Side-chain swaps in a minibinder against a PRC-barrel protein

The target is a PRC-barrel domain containing protein from Actinomycetes, and the sequence used here may be a single domain of it. Its site combines an arginine-rich helix near the N-terminus with neighboring strands, loops and a short helical turn that offer nonpolar, aromatic and basic side chains.

Target sequence: MGYRERRVEMIARAAAPYLEPGEQIRTGFMTVTGSGIITVPAETIVVTDRAVLVVGRDGAQRLPRDVRFGKPSGIYHKFELDRTYKVHRQWFKEVVAADEALGASSTDDGPAAGPAAGEH

Starting minibinder, 68 residues: QNLEKLSLSELIQYQKNNVPFDEEFEKEFESETAEAIAASGGEISDEELISFKKDFILFQIYMYLNYQ

Predicted complex (target, then binder):
């Protein structure tokens, strides 16, 4: 299993216990804690067609799917959910994909017909 | 042990000794590092760049050890 497959597997495993029937993962990314040192994932953010899941060691928090993470820049990106999170640049494409998926389900940004249409 | 306490060169050596070579990771590491430098407009300090590289490599090691 290669690096890209491991990223996908990590996101899928983090979300799996908390997905509702028919709920589809759109994207996901890991966060870093504190001063940017990574030891164990502090939280994994999983964006679905219905929710934003914040997956920690002891369970998950389900947040509304109306959050935009903001256009990332630099080497780390910060955003607010229930608290401040910080994301390493290696995940910026997934952060962008999350906001694009929200825009694709709404008519106020870009094309309405996107890859997010995988579910009846 | 405390991989985050290793120097960048020690961490690279650990990665080479303990994680199978992964062409996709190496491509992504190189391209994202180059983009980070460009996006900073040359303002990134040596310390910030070292930390950025270490975190990138630590993520690969973490994922290899936990998601086999």
């Amino acid at each position: 299993m290669g690096y890209r497959e491991r990223r996908v597997e990590m996101i899928a495993r983090a979300a799996a216990p908390y997905l509702e029937p028919g709920e589809q993962i759109r994207t996901g990314f890991m966060t870093v804690t504190g001063s940017g040192i990574i030891t164990v994932p502090a939280e994994t953010i999983v964006v679905t067609d219905r929710a934003v899941l914040v997956v920690g060691r002891d369970g998950a928090q389900r947040l509304p799917r109306d959050v935009r993470f903001g256009k990332p820049s630099g080497i780390y990106h910060k955003f607010e959910l229930d608290r401040t999170y910080k994301v390493h640049r290696q995940w910026f494409k997934e952060v962008v994909a999350a906001d694009e998926a929200l825009g694709a389900s709404s008519t106020d940004d870009g094309p309405a017909a996107g890859p997010a249409a995988g579910e009846h | 042990q405390n991989l985050e306490k290793l120097s960048l060169s020690e961490l690279i050596q650990y990665q080479k000794n303990n994680v199978p070579f992964d062409e996709e990771f190496e491509k992504e590491f190189e391209s994202e590092t180059a983009e980070a430098i460009a996006a900073s407009g040359g303002e990134i300090s040596d310390e910030e760049l070292i930390s950025f590289k270490k975190d990138f490599i630590l993520f690969q090691i973490y994922m290899y050890l936990n998601y086999q």

All structures and binding outcomes here come from computational prediction, and none has been measured.

At the start, binder D22 sits in a loop against target Y3. The binder's second helix follows, presenting glutamates to target R4, R7 and R89. Its third helix lays large side chains along a surface running from target I75 and H88, past M30, to R6 and M10. Each mutant is compared with the parent sequence, meaning the best design so far, and every swap is made in the binder.

The first mutant is D55->H, in the third helix, where the aspartate hydrogen-bonds to target Y76 and rests against H88. In this variant, the binder's predicted hold on the target is essentially unchanged, and the parent sequence stays. The histidine still meets target H88 but hydrogen-bonds to Q90 instead, so one polar contact may be standing in for another.

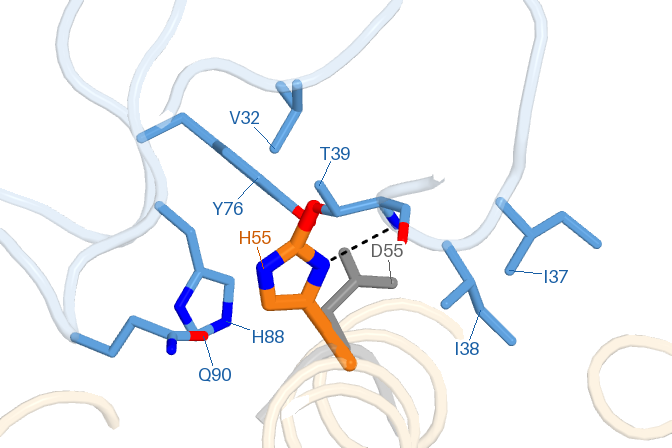
Close-up of D55->H, with the old side chain in gray, the new one in orange, and target residues including Y76, H88 and Q90 in blue. In every panel, a dashed line is a polar contact in that particular model; the description keeps to bonds found in a majority of the models.

D22->A replaces the loop aspartate that lies against target Y3 and hydrogen-bonds to its backbone. Under this swap, the computed affinity moves sharply downward, and the aspartate is retained. Alanine makes no lasting contact, and binder E32 trades its salt bridge with target R89 for one with R4. A methyl group cannot accept a hydrogen bond, and losing that anchor probably lets the binder shift.

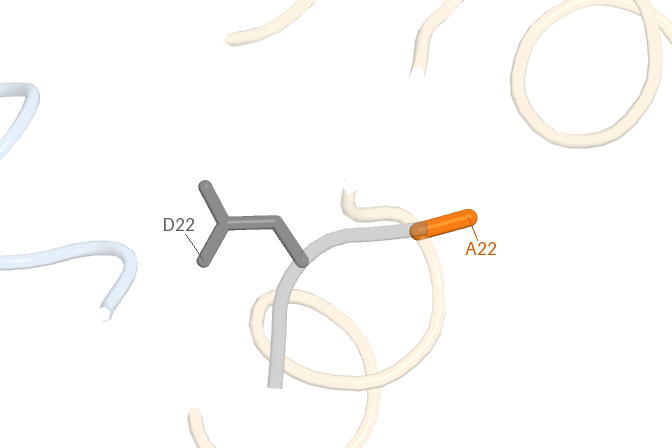
Close-up of D22->A, with the parent binder overlaid on the mutant's pose.

F52->P/Q60->M/Y67->F alters the third helix and the tail after it. Binder F52 lies against target I75, H88 and R89, and binder Q60 against target Y3, while binder Y67 meets target R6, M10 and R13. There is reason to expect that this combination makes binding weaker, so it is set aside. Proline keeps target I75 and a backbone hydrogen bond to H88 but loses the packing against H88 and R89, and binder F67 lacks the tyrosine's backbone hydrogen bond to target R6. Putting proline in a helix is a plausible cause, though the swaps cannot be judged separately.

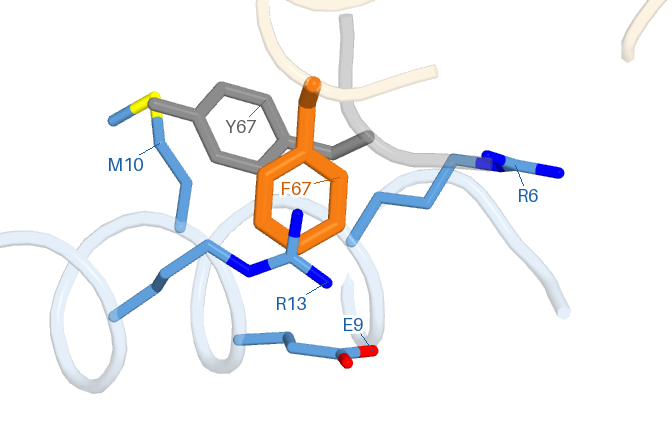
Close-up of Y67->F with target R6, E9, M10 and R13.

D22->A/L58->F/Q68->R changes the aspartate that holds target Y3, a third-helix leucine with no stable contact, and the terminal glutamine, which grazes target M1 and R6. Introduced together, these swaps are a large setback for predicted binding, and none is kept. Binder A22 again holds nothing, while the new phenylalanine reaches target P41 and the arginine only brushes target R13. Since D22->A was very costly alone, it could account for this result.

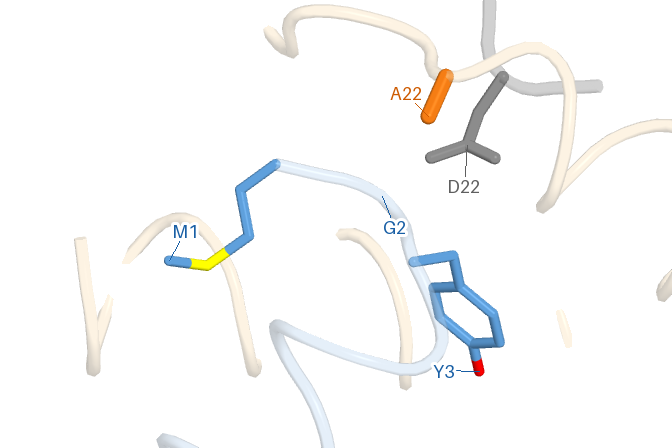
Close-up of D22->A with target M1, G2 and Y3.

S51->L/D55->N/Q60->V lies wholly in the third helix. The serine skims target Y76, the aspartate hydrogen-bonds to it, and the glutamine rests on target Y3. This variant is one to drop, as it is predicted to bind worse. The leucine finds target I37 and I38 and the valine keeps Y3, but the asparagine loses the bond to Y76. D55->H gave up that same bond without penalty, so the contacts do not single out a cause.

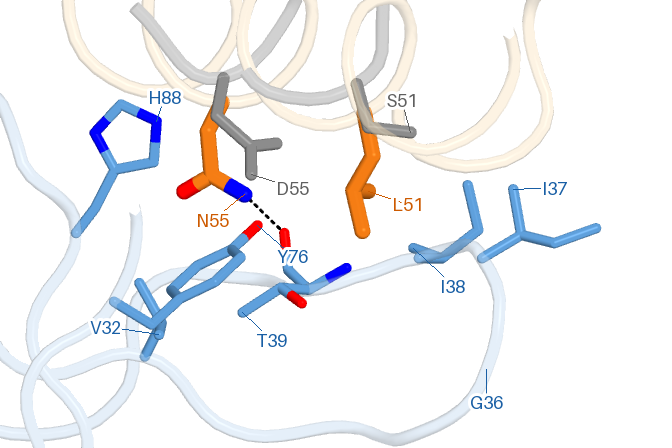
Close-up of D55->N and S51->L with target residues including I37, I38, Y76 and H88.

Y67->E replaces the tail tyrosine, which lies against target M10 and R13 and has a backbone hydrogen bond with R6. In this variant, the binder's modelled hold is about the same, and the parent sequence stands. The glutamate gives up target M10 and R13 but forms a salt bridge with R6, suggesting that charge pairing can make up for aromatic packing here.

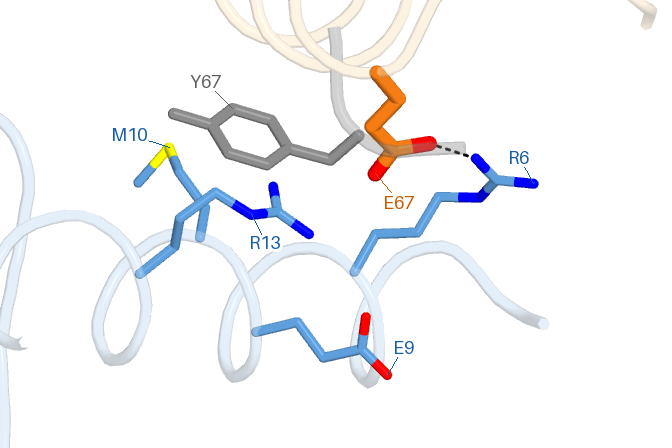
Close-up of Y67->E with target R6, E9, M10 and R13.

F25->M/D55->N/Y67->H changes a second-helix ring that touches target Y3, the aspartate bonded to target Y76, and the tyrosine beside target R6, M10 and R13. Under these swaps, the predicted affinity moves downward, and they are discarded. The methionine keeps target Y3, the asparagine touches only H88, and the histidine only E9. New hydrogen bonds from binder S51 and N66 apparently do not compensate. D55->N has now appeared in two weaker mutants, but its own share is unknown.

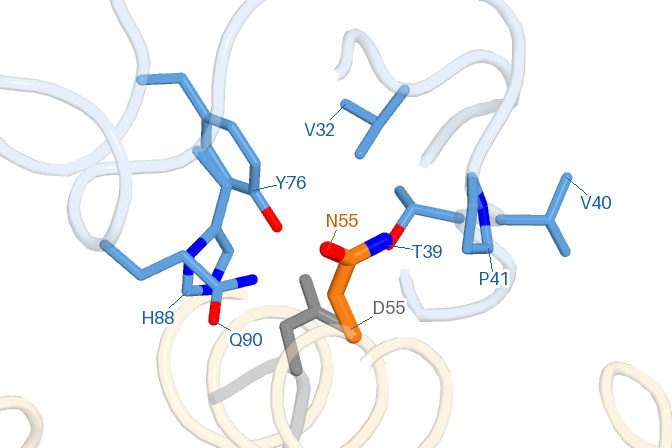
Close-up of D55->N with target residues including T39, Y76, H88 and Q90.

K27->E reverses the charge of a second-helix lysine that has no persistent contact with the target. There is reason to expect that this swap makes binding stronger, and the mutant becomes the parent sequence. The glutamate forms a salt bridge with target R4, and binder D55 picks up target I37. The likely lesson is that a residue can matter without touching: near an arginine-rich helix, lysine may be repelled where glutamate finds a partner.

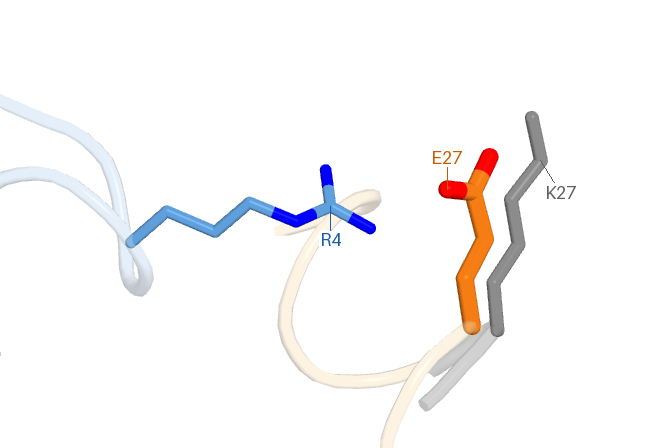
Close-up of K27->E with target R4.

D22->S alters the loop aspartate, which in the new parent sequence touches target G2 and Y3, hydrogen-bonds to the Y3 backbone and pairs with R6. Introduced into this binder, the swap is a setback for predicted binding and is not adopted. Serine only grazes target Y3, and binder E24 and E27 lose their hydrogen bond and salt bridge, respectively, to target R4. Together with the alanine result, this suggests that the carboxylate helps seat the neighboring stretch of binder.

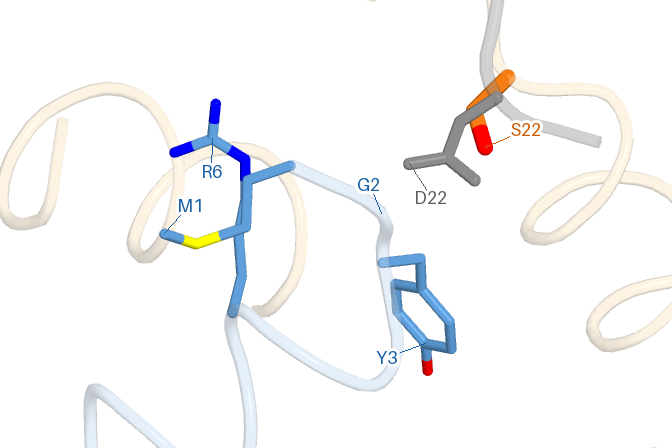
Close-up of D22->S with target M1, G2, Y3 and R6.

E28->D shortens a second-helix acid that now lies against target Y3 and pairs with R4. The variant brings no real gain or loss in predicted binding, so the glutamate stays. Aspartate preserves both contacts, which suggests some tolerance for length when the charge is kept. Elsewhere, binder Y62 gains target P41, while binder D22 loses its salt bridge to target R6.

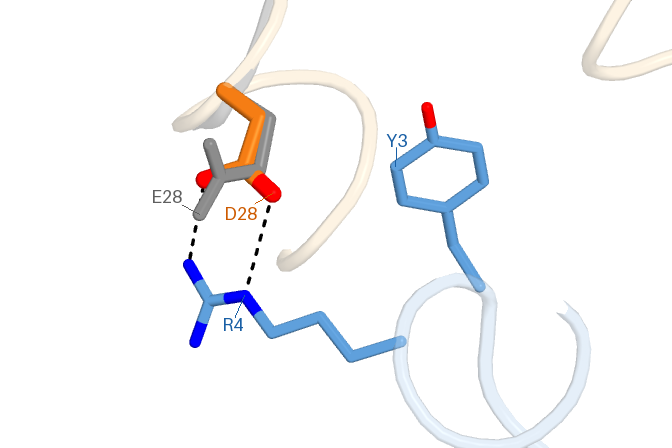
Close-up of E28->D with target Y3 and R4.

E32->N/S51->Q/Q60->H replaces a second-helix glutamate paired with target R89, along with the third-helix serine near target I37 and Y76 and the glutamine on target Y3. In this variant, the binder's predicted hold is stronger, and all three swaps enter the parent sequence. The asparagine gives up the salt bridge and merely brushes target R89 and Q90, the new glutamine skims target S35 to I37 and Y76, and the histidine stays on target Y3. These contacts do not explain the gain, and no single swap can take the credit.

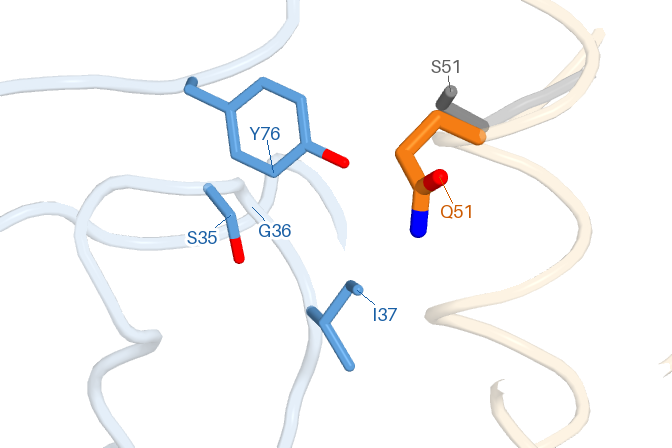
Close-up of S51->Q with target S35, G36, I37 and Y76.

D55->F puts an aromatic ring in place of the aspartate, which here hydrogen-bonds to target Y76 and touches I38 and H88. Under this swap, the computed affinity hardly moves, and the parent sequence is retained. The ring spreads across target M30, V32, T39, P41 and H88, while binder Y64 loses target R6. The broader packing may roughly repay the lost contacts.

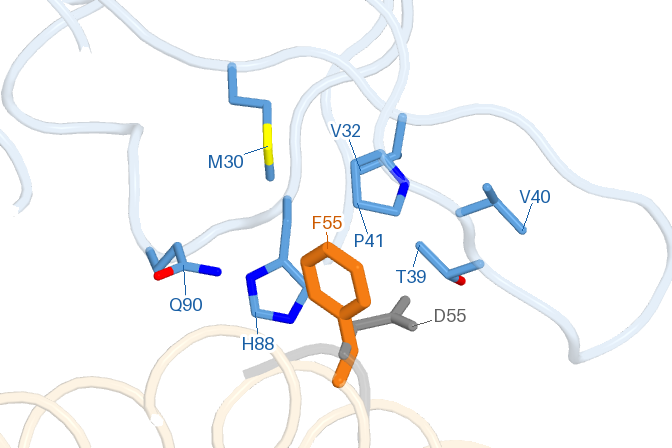
Close-up of D55->F with target residues including M30, V32, T39, P41 and H88.

M63->I changes a methionine late in the third helix that rests against target R6 and M10. There is reason to expect that this swap strengthens binding, and it is carried forward. Isoleucine keeps target R6 and exchanges M10 for Y3. A branched, less flexible side chain may fit this spot more snugly and give up less freedom on binding.

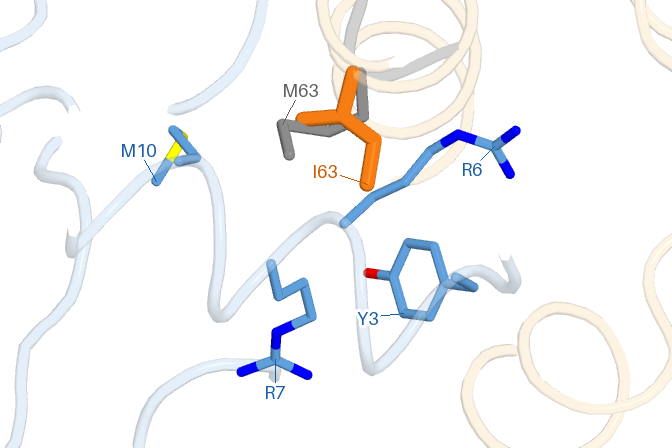
Close-up of M63->I with target Y3, R6, R7 and M10.

A39->G removes a second-helix methyl group in fleeting contact with target G74 and R89. Introduced into this binder, it is a neutral change for predicted binding, and the alanine remains. Glycine makes no lasting contact, so the methyl probably contributed little.

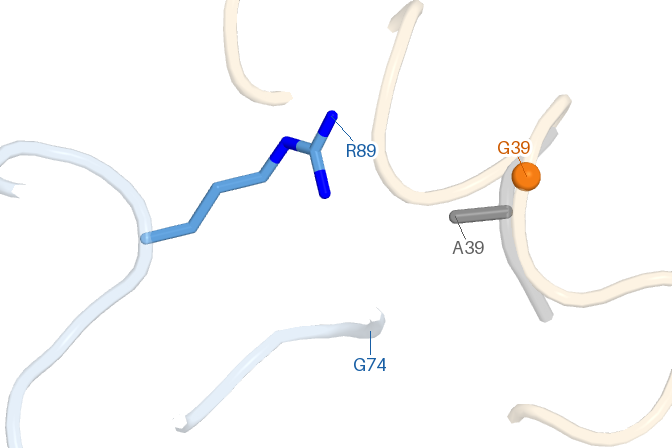
Close-up of A39->G with target G74 and R89.

D55->L replaces the third-helix aspartate, whose steady contact is now its hydrogen bond to target Y76. This variant is expected to bind worse and is dropped. Leucine touches target T39, V40, Y76 and H88, but binder F59 leaves target Y3, R7 and M10 for V32 and P41. Histidine and phenylalanine lost the same hydrogen bond without cost in earlier parent sequences, so the displacement of binder F59 may be the better explanation.

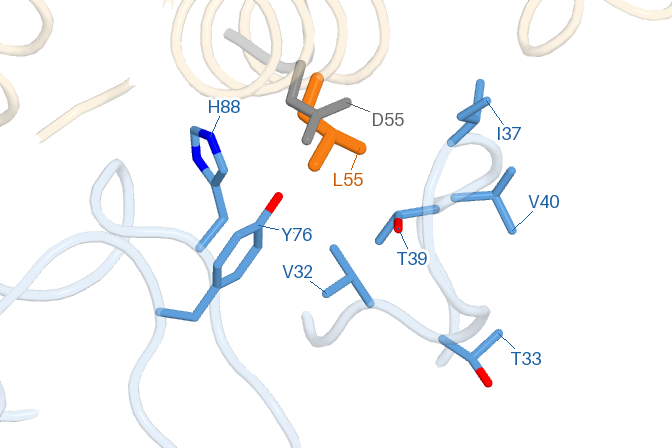
Close-up of D55->L with target residues including T39, V40, Y76 and H88.

Q51->R lengthens and charges a third-helix side chain that lightly meets target I37 and Y76. The variant shows neither gain nor loss in modelled binding, and the glutamine stays. Arginine hydrogen-bonds to the backbone of target S35, but such a bond may do little more than replace one with water.

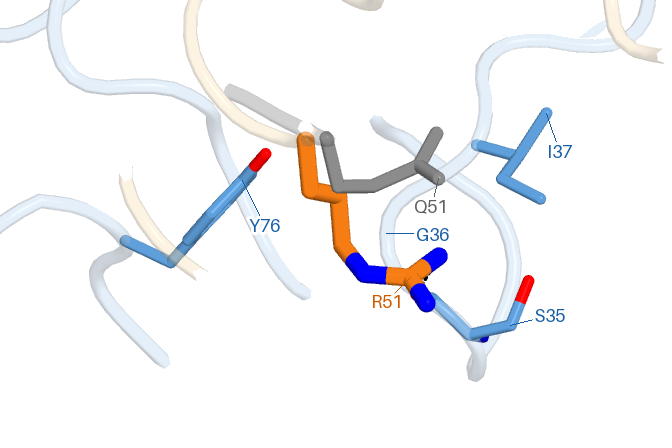
Close-up of Q51->R with target S35, G36, I37 and Y76.

The best design overall carries K27->E/E32->N/S51->Q/Q60->H/M63->I. It is predicted to bind far better than the starting design, and its interface is modelled with confidence.

Final sequence: QNLEKLSLSELIQYQKNNVPFDEEFEEEFESNTAEAIAASGGEISDEELIQFKKDFILFHIYIYLNYQ

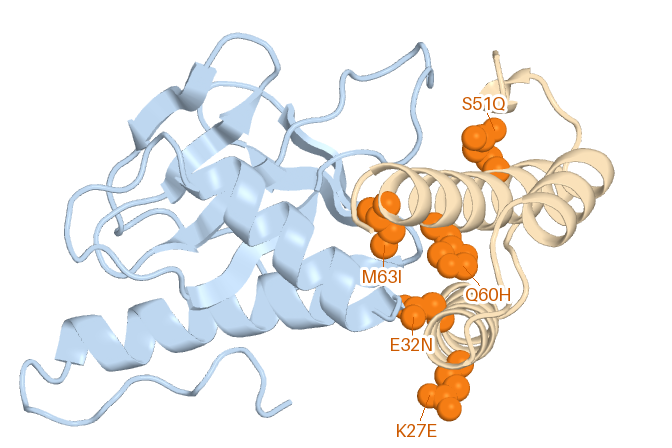
The whole final complex, with the target in pale blue, the binder in pale orange, and side chains that differ from the start as orange spheres.

Against this target, the predictions favor an acidic patch facing the start of its N-terminal helix. Binder D22 holds the backbone of target Y3, while binder E24, E27 and E28 gather around target R4. Glutamate is preferred to lysine at binder position 27, and either acid serves at 28. Not every salt bridge is needed, since the set N32, Q51 and H60 is favored even though it leaves target R89 paired only with binder E35.

The modelled packing comes largely from the third helix. Binder F52 and F56 cover the surface around target H88, binder F59 lies among target Y3, R7, M10, M30 and W91, and isoleucine is favored over methionine at binder position 63. The case for those phenylalanines rests mainly on contacts, as none was swapped alone. Binder position 55 accepts aspartate, histidine or phenylalanine, and 67 accepts tyrosine or glutamate. The predictions argue against alanine or serine at 22 and leucine at 55, and, less certainly because they appear only in combinations, against proline at 52 and asparagine at 55.